Client: What chemical problem does this site pose? The target is an antibiotic biosynthesis monooxygenase from a Deltaproteobacteria bacterium, and the binder is a 63-residue minibinder.
Target: MSHITVRARCVVHPDALAPFKALVHQLSALVRAHDHGTLRYDWYFNEDETVCVLIEAYESSEATLAHLGVVAPHLGALFALCDVDFEVYGTPSPDLLAASASLPKRLFAPFELLRG
Starting binder: SEEEERFEELLEALYKALLELARREGGGEEVADRILKAVLGSWSEEEMEEFYEIAKEIVEEER

Computed backbone of the complex, before any changes:
Amino acid sequence: MSHITVRARCVVHPDALAPFKALVHQLSALVRAHDHGTLRYDWYFNEDETVCVLIEAYESSEATLAHLGVVAPHLGALFALCDVDFEVYGTPSPDLLAASASLPKRLFAPFELLRG
Amino acid sequence: SEEEERFEELLEALYKALLELARREGGGEEVADRILKAVLGSWSEEEMEEFYEIAKEIVEEER
């Protein structure tokens, strides 16, 4: 029904940049191969590569859940390499909220959307 | 068994690749150990192999 947007802000541990980049490549390959409802999955570094931001967009809560299932085995490795903050934009379903309950996140409800 | 030996070889290869990646940043065994521990309980052998191939490409050359 409604799109879900996620922003993950990763502060990379000082000695983990190269392993972090390798993990990002693996995550992106997984999404490319196994995830059909992902509209956006783009990683951006700040100038000195100390912070990496992932902008995610999914066509629905169900697509977001499917994505979480694909990447969940890799979250431990991600947390070993960086400190992550998640922000979720939209109206996540009860099932998505339950599945992501253990992930610290801030929720932002729709107010004014260009495309609905 | 042969499967156990192959898995152990994969873990050793993965560790060496992780160590090489970590050393680029001034890190070393601590970083490699931390990552290996994080994946042993959660990744399949296929996922470990995929990561190894990515890490190997980064270590051997830059595109």

Consultant: The site is mostly helical and mixes alanine, proline and leucine with histidine, glutamine and charged residues. A binder has to cover the greasy parts without burying polar groups that lack partners. Every structure and binding outcome here is a computer prediction, not a measurement.

Client: The first round is Glu25Gln + Glu47Lys + Ile54Val. Binder Glu25 hydrogen-bonds to the target's Ala18 backbone, Glu47 meets target Gln26 and His74, and Ile54 rests on target Ala22, His25 and Gln26. What's the predicted outcome?

Consultant: A reduction, with no reliable pose. Two acids go and a hydrophobic side chain shrinks, so the cause is unclear. The starting design stays.

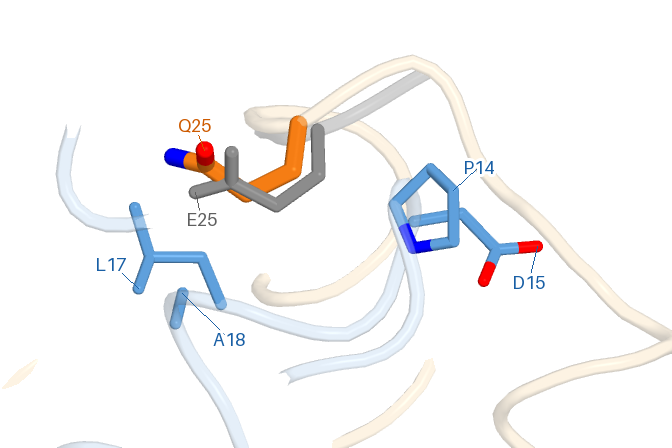
Glu25Gln near target Asp15, Leu17 and Ala18, with the old side chain gray, the new one orange and the target blue. Throughout, dashed lines are the polar contacts of just the one model drawn; only those that persist from model to model count as bonds in the text.

Client: Tell me if Leu40Val compromises predicted binding. Leu40, in the binder's second helix, has no lasting target contact.

Consultant: It strengthens it, and is carried forward. Val40 makes no steady contact either, but binder Ala38 gains target Ala77, while binder Ser42 and Trp43 loosen from target Pro73. The helix may settle differently; the contacts don't explain the gain.

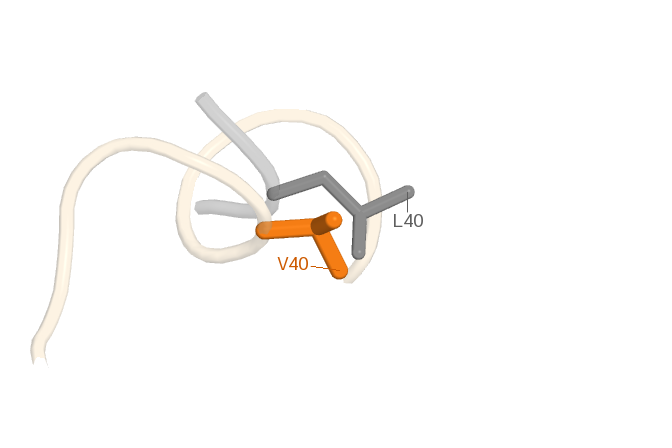
Leu40Val, with no target residue close enough to draw.

Client: Does Val39Lys + Ser42Arg + Glu47Ile undermine the best design so far? Val39 grazes target Ala77, Ser42 grazes target Pro73, and Glu47 meets target Gln26 and His74.

Consultant: Yes, severely, in the prediction, and no dependable pose remains. Two long cations may fit poorly beside alanine and proline.

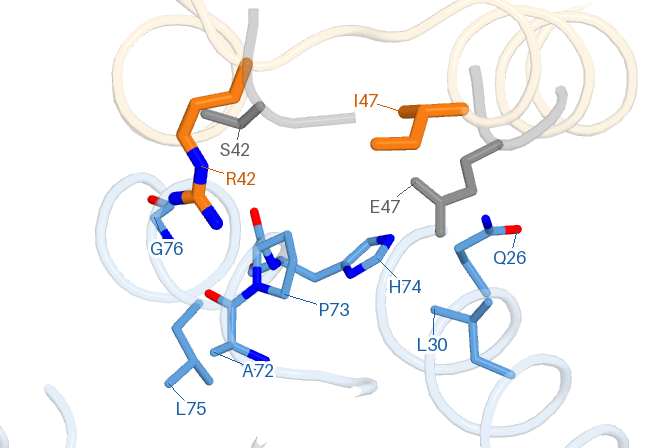
Glu47Ile and Ser42Arg, laid onto the earlier pose, near target Gln26, Pro73 and His74.

Client: Indicate whether Glu25Ala + Ala38Pro raises, lowers or preserves modelled binding. Glu25 lies against target Asp15, Leu17 and Ala18, and Ala38 against target Ala77.

Consultant: It lowers it sharply, leaving the docking uncertain. Alanine gives up side-chain hydrogen bonding and proline tends to break helices; either could be responsible.

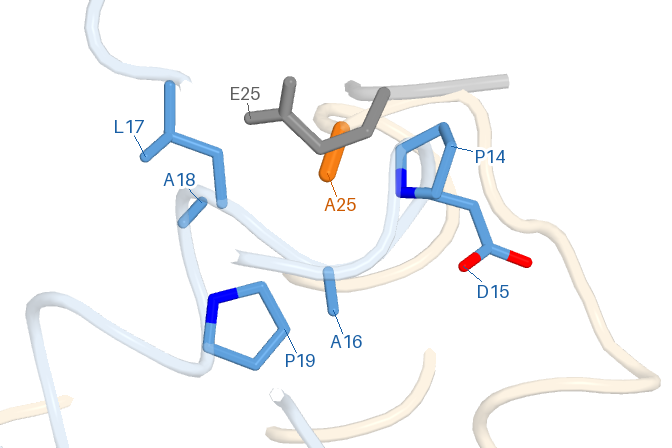
Glu25Ala, laid onto the earlier pose, near target Asp15, Leu17 and Ala18.

Client: What's the expected outcome of Leu21Trp + Val39Tyr + Ile54Gln? Leu21, in the first helix, touches target Ala18 and Pro19, Val39 skims target Ala77, and Ile54 covers target Ala22, His25 and Gln26.

Consultant: A large reduction, without a trustworthy pose. The rings may crowd the interface, and glutamine makes a hydrophobic contact polar.

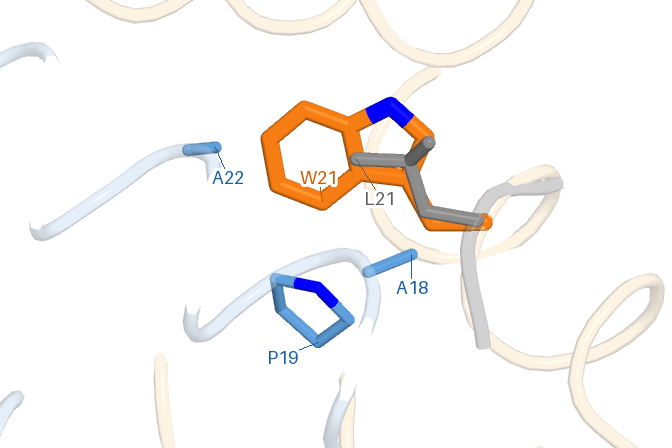
Leu21Trp near target Ala18, Pro19 and Ala22.

Client: Tell me if Leu21Met + Ile58Glu compromises binding. Leu21 sits on target Ala18 and Pro19, and Ile58 on target Ala22.

Consultant: Yes, predicted binding is compromised and the pose is uncertain. Losing isoleucine's packing could matter, but the swaps aren't separated.

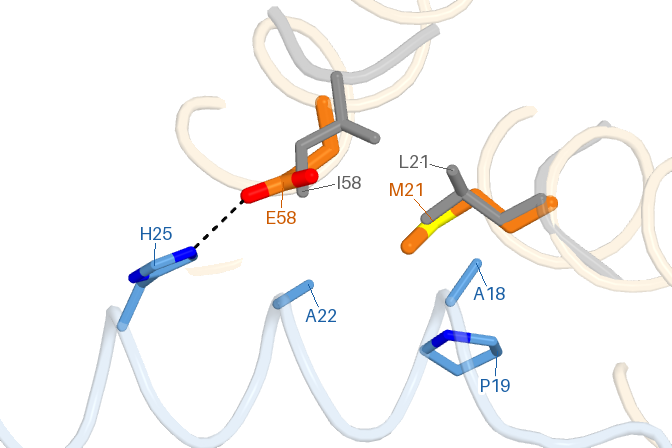
Leu21Met and Ile58Glu near target Ala18, Pro19, Ala22 and His25.

Client: Does Ala22Val + Ile54Ala undermine the best design so far? The binder's Ala22 brushes target Asp15 and Pro19, while Ile54 lies on the target's own Ala22, His25 and Gln26.

Consultant: Yes, heavily, with no clear pose predicted. Valine might crowd its neighbours, or alanine might leave a gap.

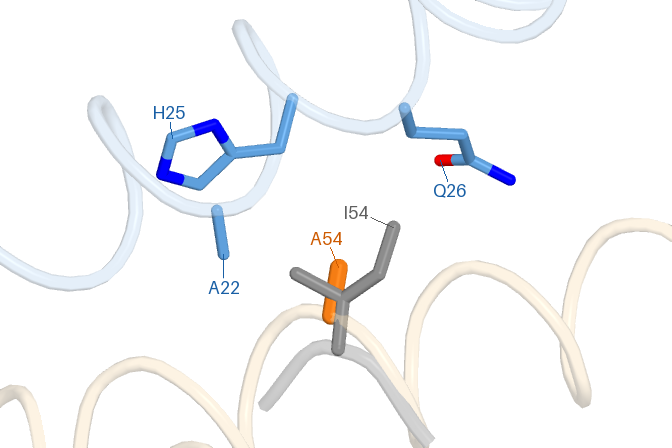
Ile54Ala near target Ala22, His25 and Gln26.

Client: Which way does Val31Glu + Trp43Arg + Phe51Tyr move binding? Val31 touches target Asp15. Trp43, in a loop, contacts target Leu23, Gln26 and His74 and hydrogen-bonds to the Pro73 backbone. Phe51 covers target Ala22, Leu23 and Gln26.

Consultant: Far down, by prediction, with no settled pose. An acid beside aspartate may be repelled, and a charge or hydroxyl near leucine may be costly to bury.

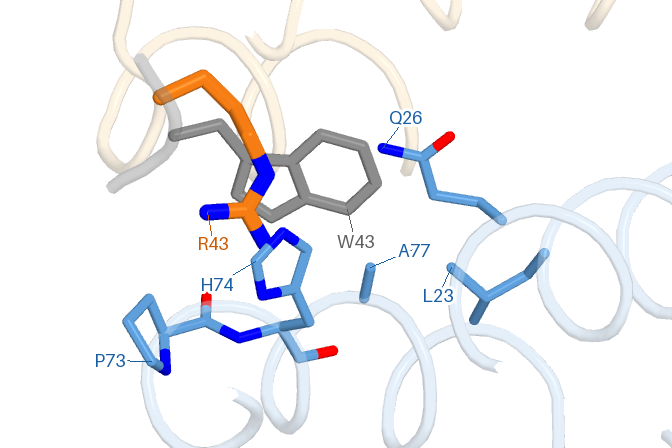
Trp43Arg, laid onto the earlier pose, near target Leu23, Gln26, Pro73 and His74.

Client: What's the outcome of Ala38Met + Ser42Ile + Trp43Ile? Ala38 meets target Ala77, Ser42 is just within reach of target Pro73, and Trp43 spans target Leu23 to His74.

Consultant: A steep predicted reduction, and no reliable pose. All three newcomers are hydrophobic, which suggests that greasiness cannot substitute for shape.

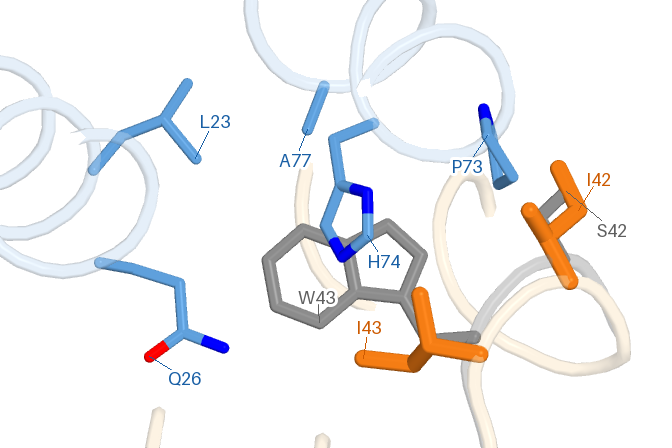
Trp43Ile and Ser42Ile, laid onto the earlier pose, near target Leu23, Pro73, His74 and Ala77.

Client: Tell me if Arg34Glu + Ser42Asn + Phe51Met compromises binding. Arg34 hydrogen-bonds to the target's Ala80 backbone, Ser42 grazes target Pro73, and Phe51 rests on target Ala22, Leu23 and Gln26.

Consultant: Yes, badly, and the modelled docking becomes unclear. Glutamate cannot donate a hydrogen bond as arginine does, and methionine lacks a flat ring; both may contribute.

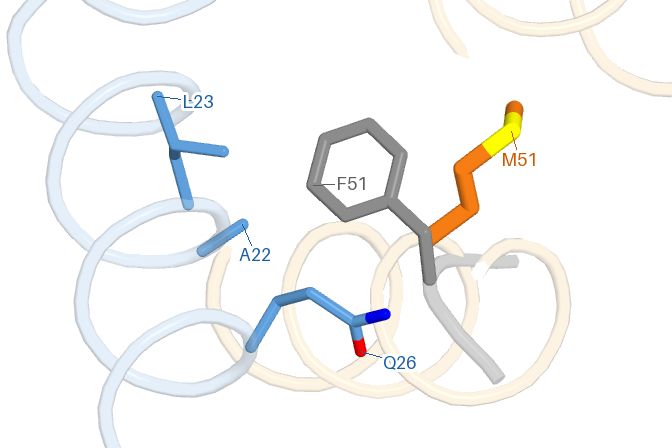
Phe51Met, laid onto the earlier pose, near target Ala22, Leu23 and Gln26.

Client: Does Ile54Ala alone undermine the best design so far? That is the third-helix residue on target Ala22, His25 and Gln26.

Consultant: Yes, predicted binding falls greatly and no dependable pose remains. A methyl group probably cannot fill isoleucine's space. This swap could by itself account for the loss when it was paired with Ala22Val.

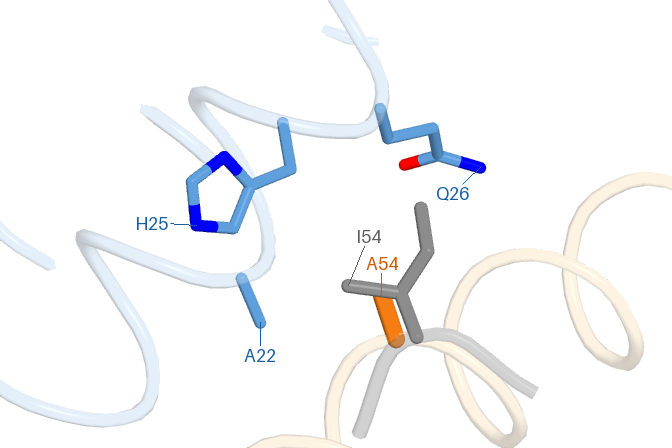
Ile54Ala near target Ala22, His25 and Gln26.

Client: Indicate whether Leu21Phe raises, lowers or preserves binding. Leu21 still lies on target Ala18 and Pro19.

Consultant: It lowers it greatly in the model, leaving no convincing pose. A rigid ring seems too bulky here, which would also fit the tryptophan round.

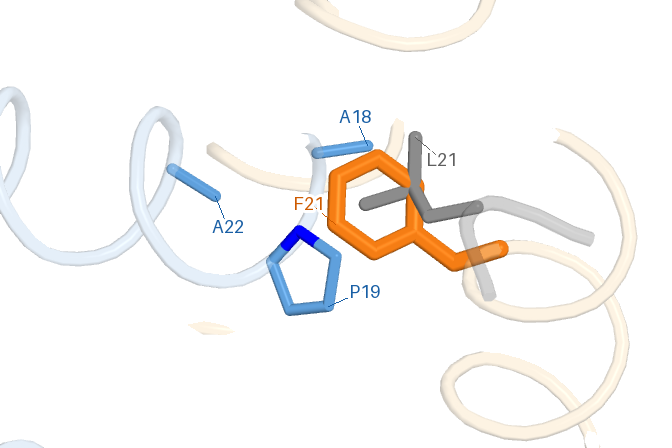
Leu21Phe near target Ala18, Pro19 and Ala22.

Client: What's the outcome of Leu21Met + Ala22Val, at that same leucine and the binder alanine brushing target Asp15 and Pro19?

Consultant: A predicted improvement, and both are kept. Each retains its predecessor's contacts. Binder Glu25 adds a hydrogen bond to the target's Ala16 backbone and binder Ser42 regains target Pro73, while binder Val31 leaves target Asp15. The pair may reseat the first helix. Both swaps appeared in losing rounds, so their company evidently matters.

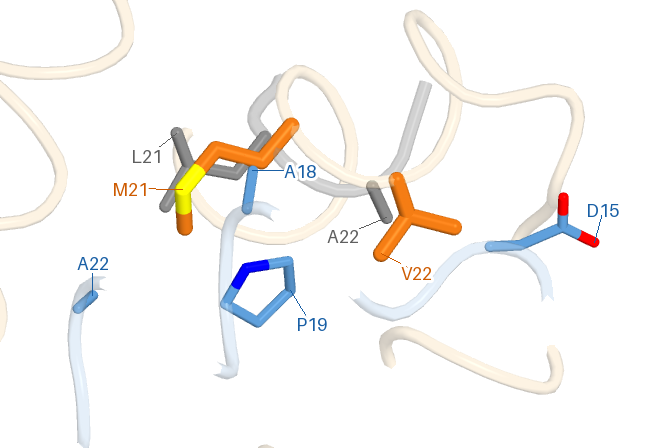
Leu21Met and Ala22Val near target Asp15, Ala18, Pro19 and Ala22.

Client: Tell me if Val39Ile + Phe51Ile compromises binding. Val39 skims target Ala77, and Phe51 covers target Ala22, Leu23 and Gln26.

Consultant: Yes, a large loss is predicted, with an uncertain pose. Isoleucine may not reproduce the ring's broad contact, though position 39 could share the blame.

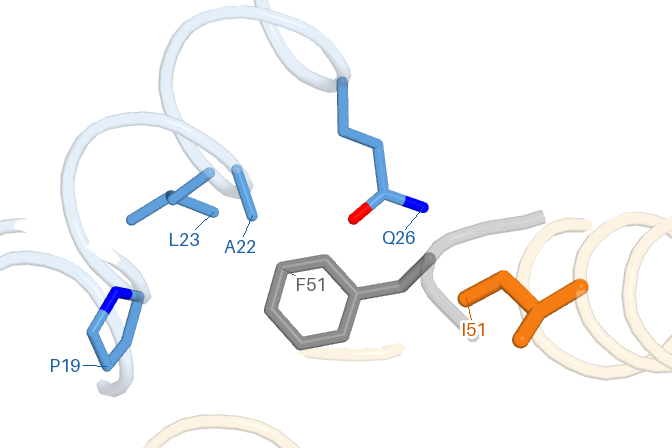
Phe51Ile, laid onto the earlier pose, near target Pro19, Ala22, Leu23 and Gln26.

Client: Does Trp43Met + Glu47Asp + Ile58Glu undermine the best design so far? Trp43 touches target Leu23, Gln26, His74 and Ala77 and bonds to the Pro73 backbone. Glu47's backbone bonds to target Gln26, and Ile58 touches target Ala22.

Consultant: No, it is predicted to build on it, and all three are kept. Met43 touches only target His74. Asp47 keeps the Gln26 bond and also meets His74, and Glu58 hydrogen-bonds to target His25. Binder Ser42 now bonds to the target's Pro73 backbone, and binder Leu18 reaches target Pro19. New polar pairings may offset the lost ring, but no swap earns sole credit, and Ile58Glu was earlier part of a losing pair.

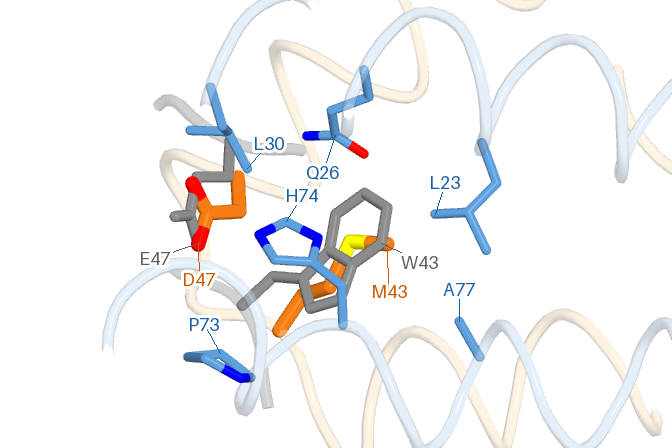
Trp43Met and Glu47Asp near target Leu23, Gln26, Pro73, His74 and Ala77.

Client: Which way does Glu25Leu + Val39Tyr move binding? Glu25 now hydrogen-bonds to the backbone of target Ala16, Leu17 and Ala18, while Val39 grazes target Ala77.

Consultant: Steeply down in the prediction, with no reliable pose. Leucine's side chain cannot make those bonds, a likely cost, though tyrosine may also crowd the site.

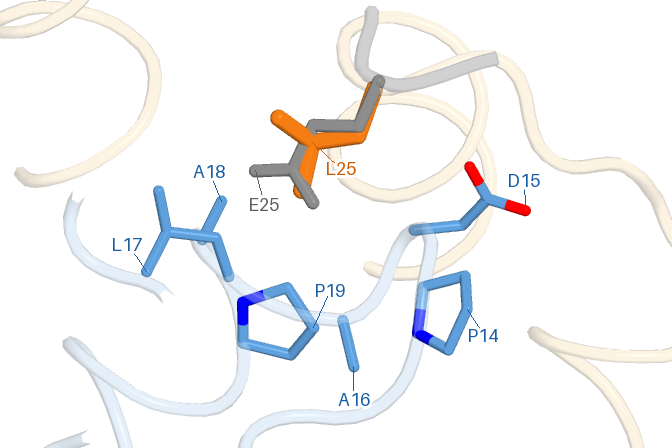
Glu25Leu near target Asp15, Ala16, Leu17 and Ala18.

Client: What's the outcome of Ile35Val + Phe51Glu? Ile35 bridges target Pro19 and Leu81, and Phe51 lies over target Ala22, Leu23 and Gln26.

Consultant: A large predicted reduction, without a clear pose. Valine shortens the bridge and glutamate puts charge on a largely nonpolar patch, so both plausibly hurt.

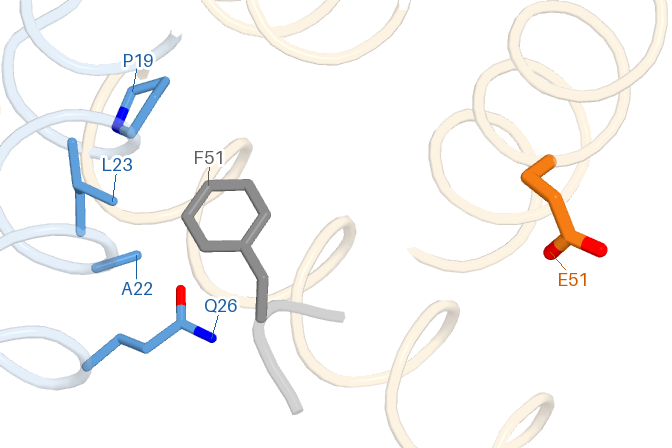
Phe51Glu, laid onto the earlier pose, near target Pro19, Ala22, Leu23 and Gln26.

Client: Tell me if Asp33Glu + Gly41Glu + Asp47Glu compromises binding. Asp33 and Gly41 have no steady target contact; Asp47 meets target Gln26 and His74.

Consultant: Yes, predicted binding is weaker, so none is kept. Glu47 retains both contacts and adds target Pro73, and the other two stay clear. The contacts don't explain the loss.

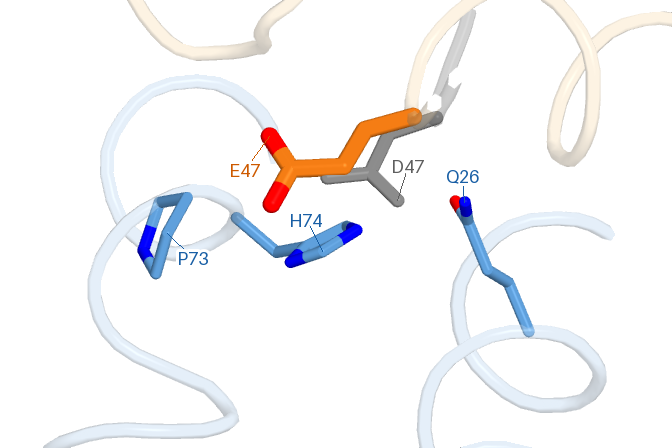
Asp47Glu near target Gln26, Pro73 and His74.

Client: Does Val59Leu undermine the best design so far? Val59, in the third helix, has no lasting target contact.

Consultant: No, it builds on it in the prediction and is kept. Leu59 also stays off the target. Leucine suits helices better than valine, so it may steady the binder's fold.

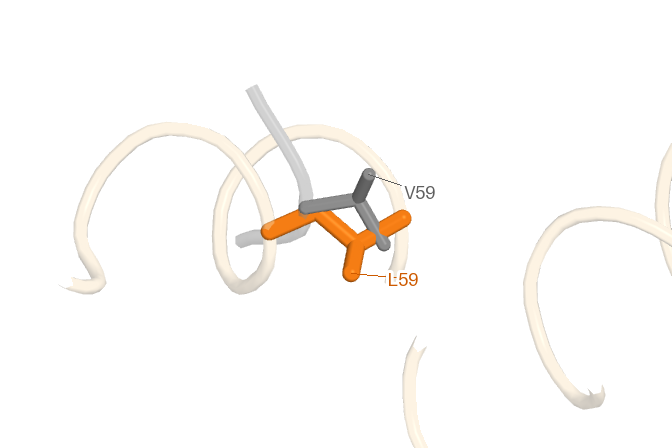
Val59Leu, with no target residue close enough to draw.

Client: Which design comes out best overall?

Consultant: That one, carrying Leu21Met + Ala22Val + Leu40Val + Trp43Met + Glu47Asp + Ile58Glu + Val59Leu. Its predicted binding is far better than the start's, with a confidently modelled interface.
Final binder: SEEEERFEELLEALYKALLEMVRREGGGEEVADRILKAVVGSMSEEDMEEFYEIAKEELEEER

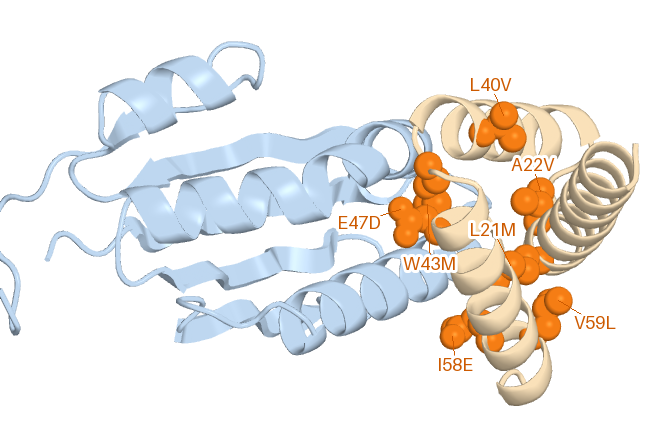
The final complex, target pale blue and binder pale orange, with side chains changed from the start as orange spheres.

Client: So what does this target want from a binder?

Consultant: The predictions favor a hydrophobic centre with polar edges. Binder Phe51 and Ile54 cover the target helix around Ala22 and Gln26, while binder Leu18, Met21 and Ile35 gather around target Pro19. At the edges, they favor binder Glu25 against the target's Ala16 to Ala18 backbone, Glu58 by target His25, a small Ser42 at the target's Pro73 backbone, and Met43 and Asp47 beside target His74. Positions off the interface, such as binder 40 and 59, also matter.

The clearest things to avoid are an aromatic ring at binder position 21 and cutting Ile54 down to alanine. Replacing Glu25 or Phe51, or enlarging Val39, also went with weaker predicted binding every time, though always alongside other swaps.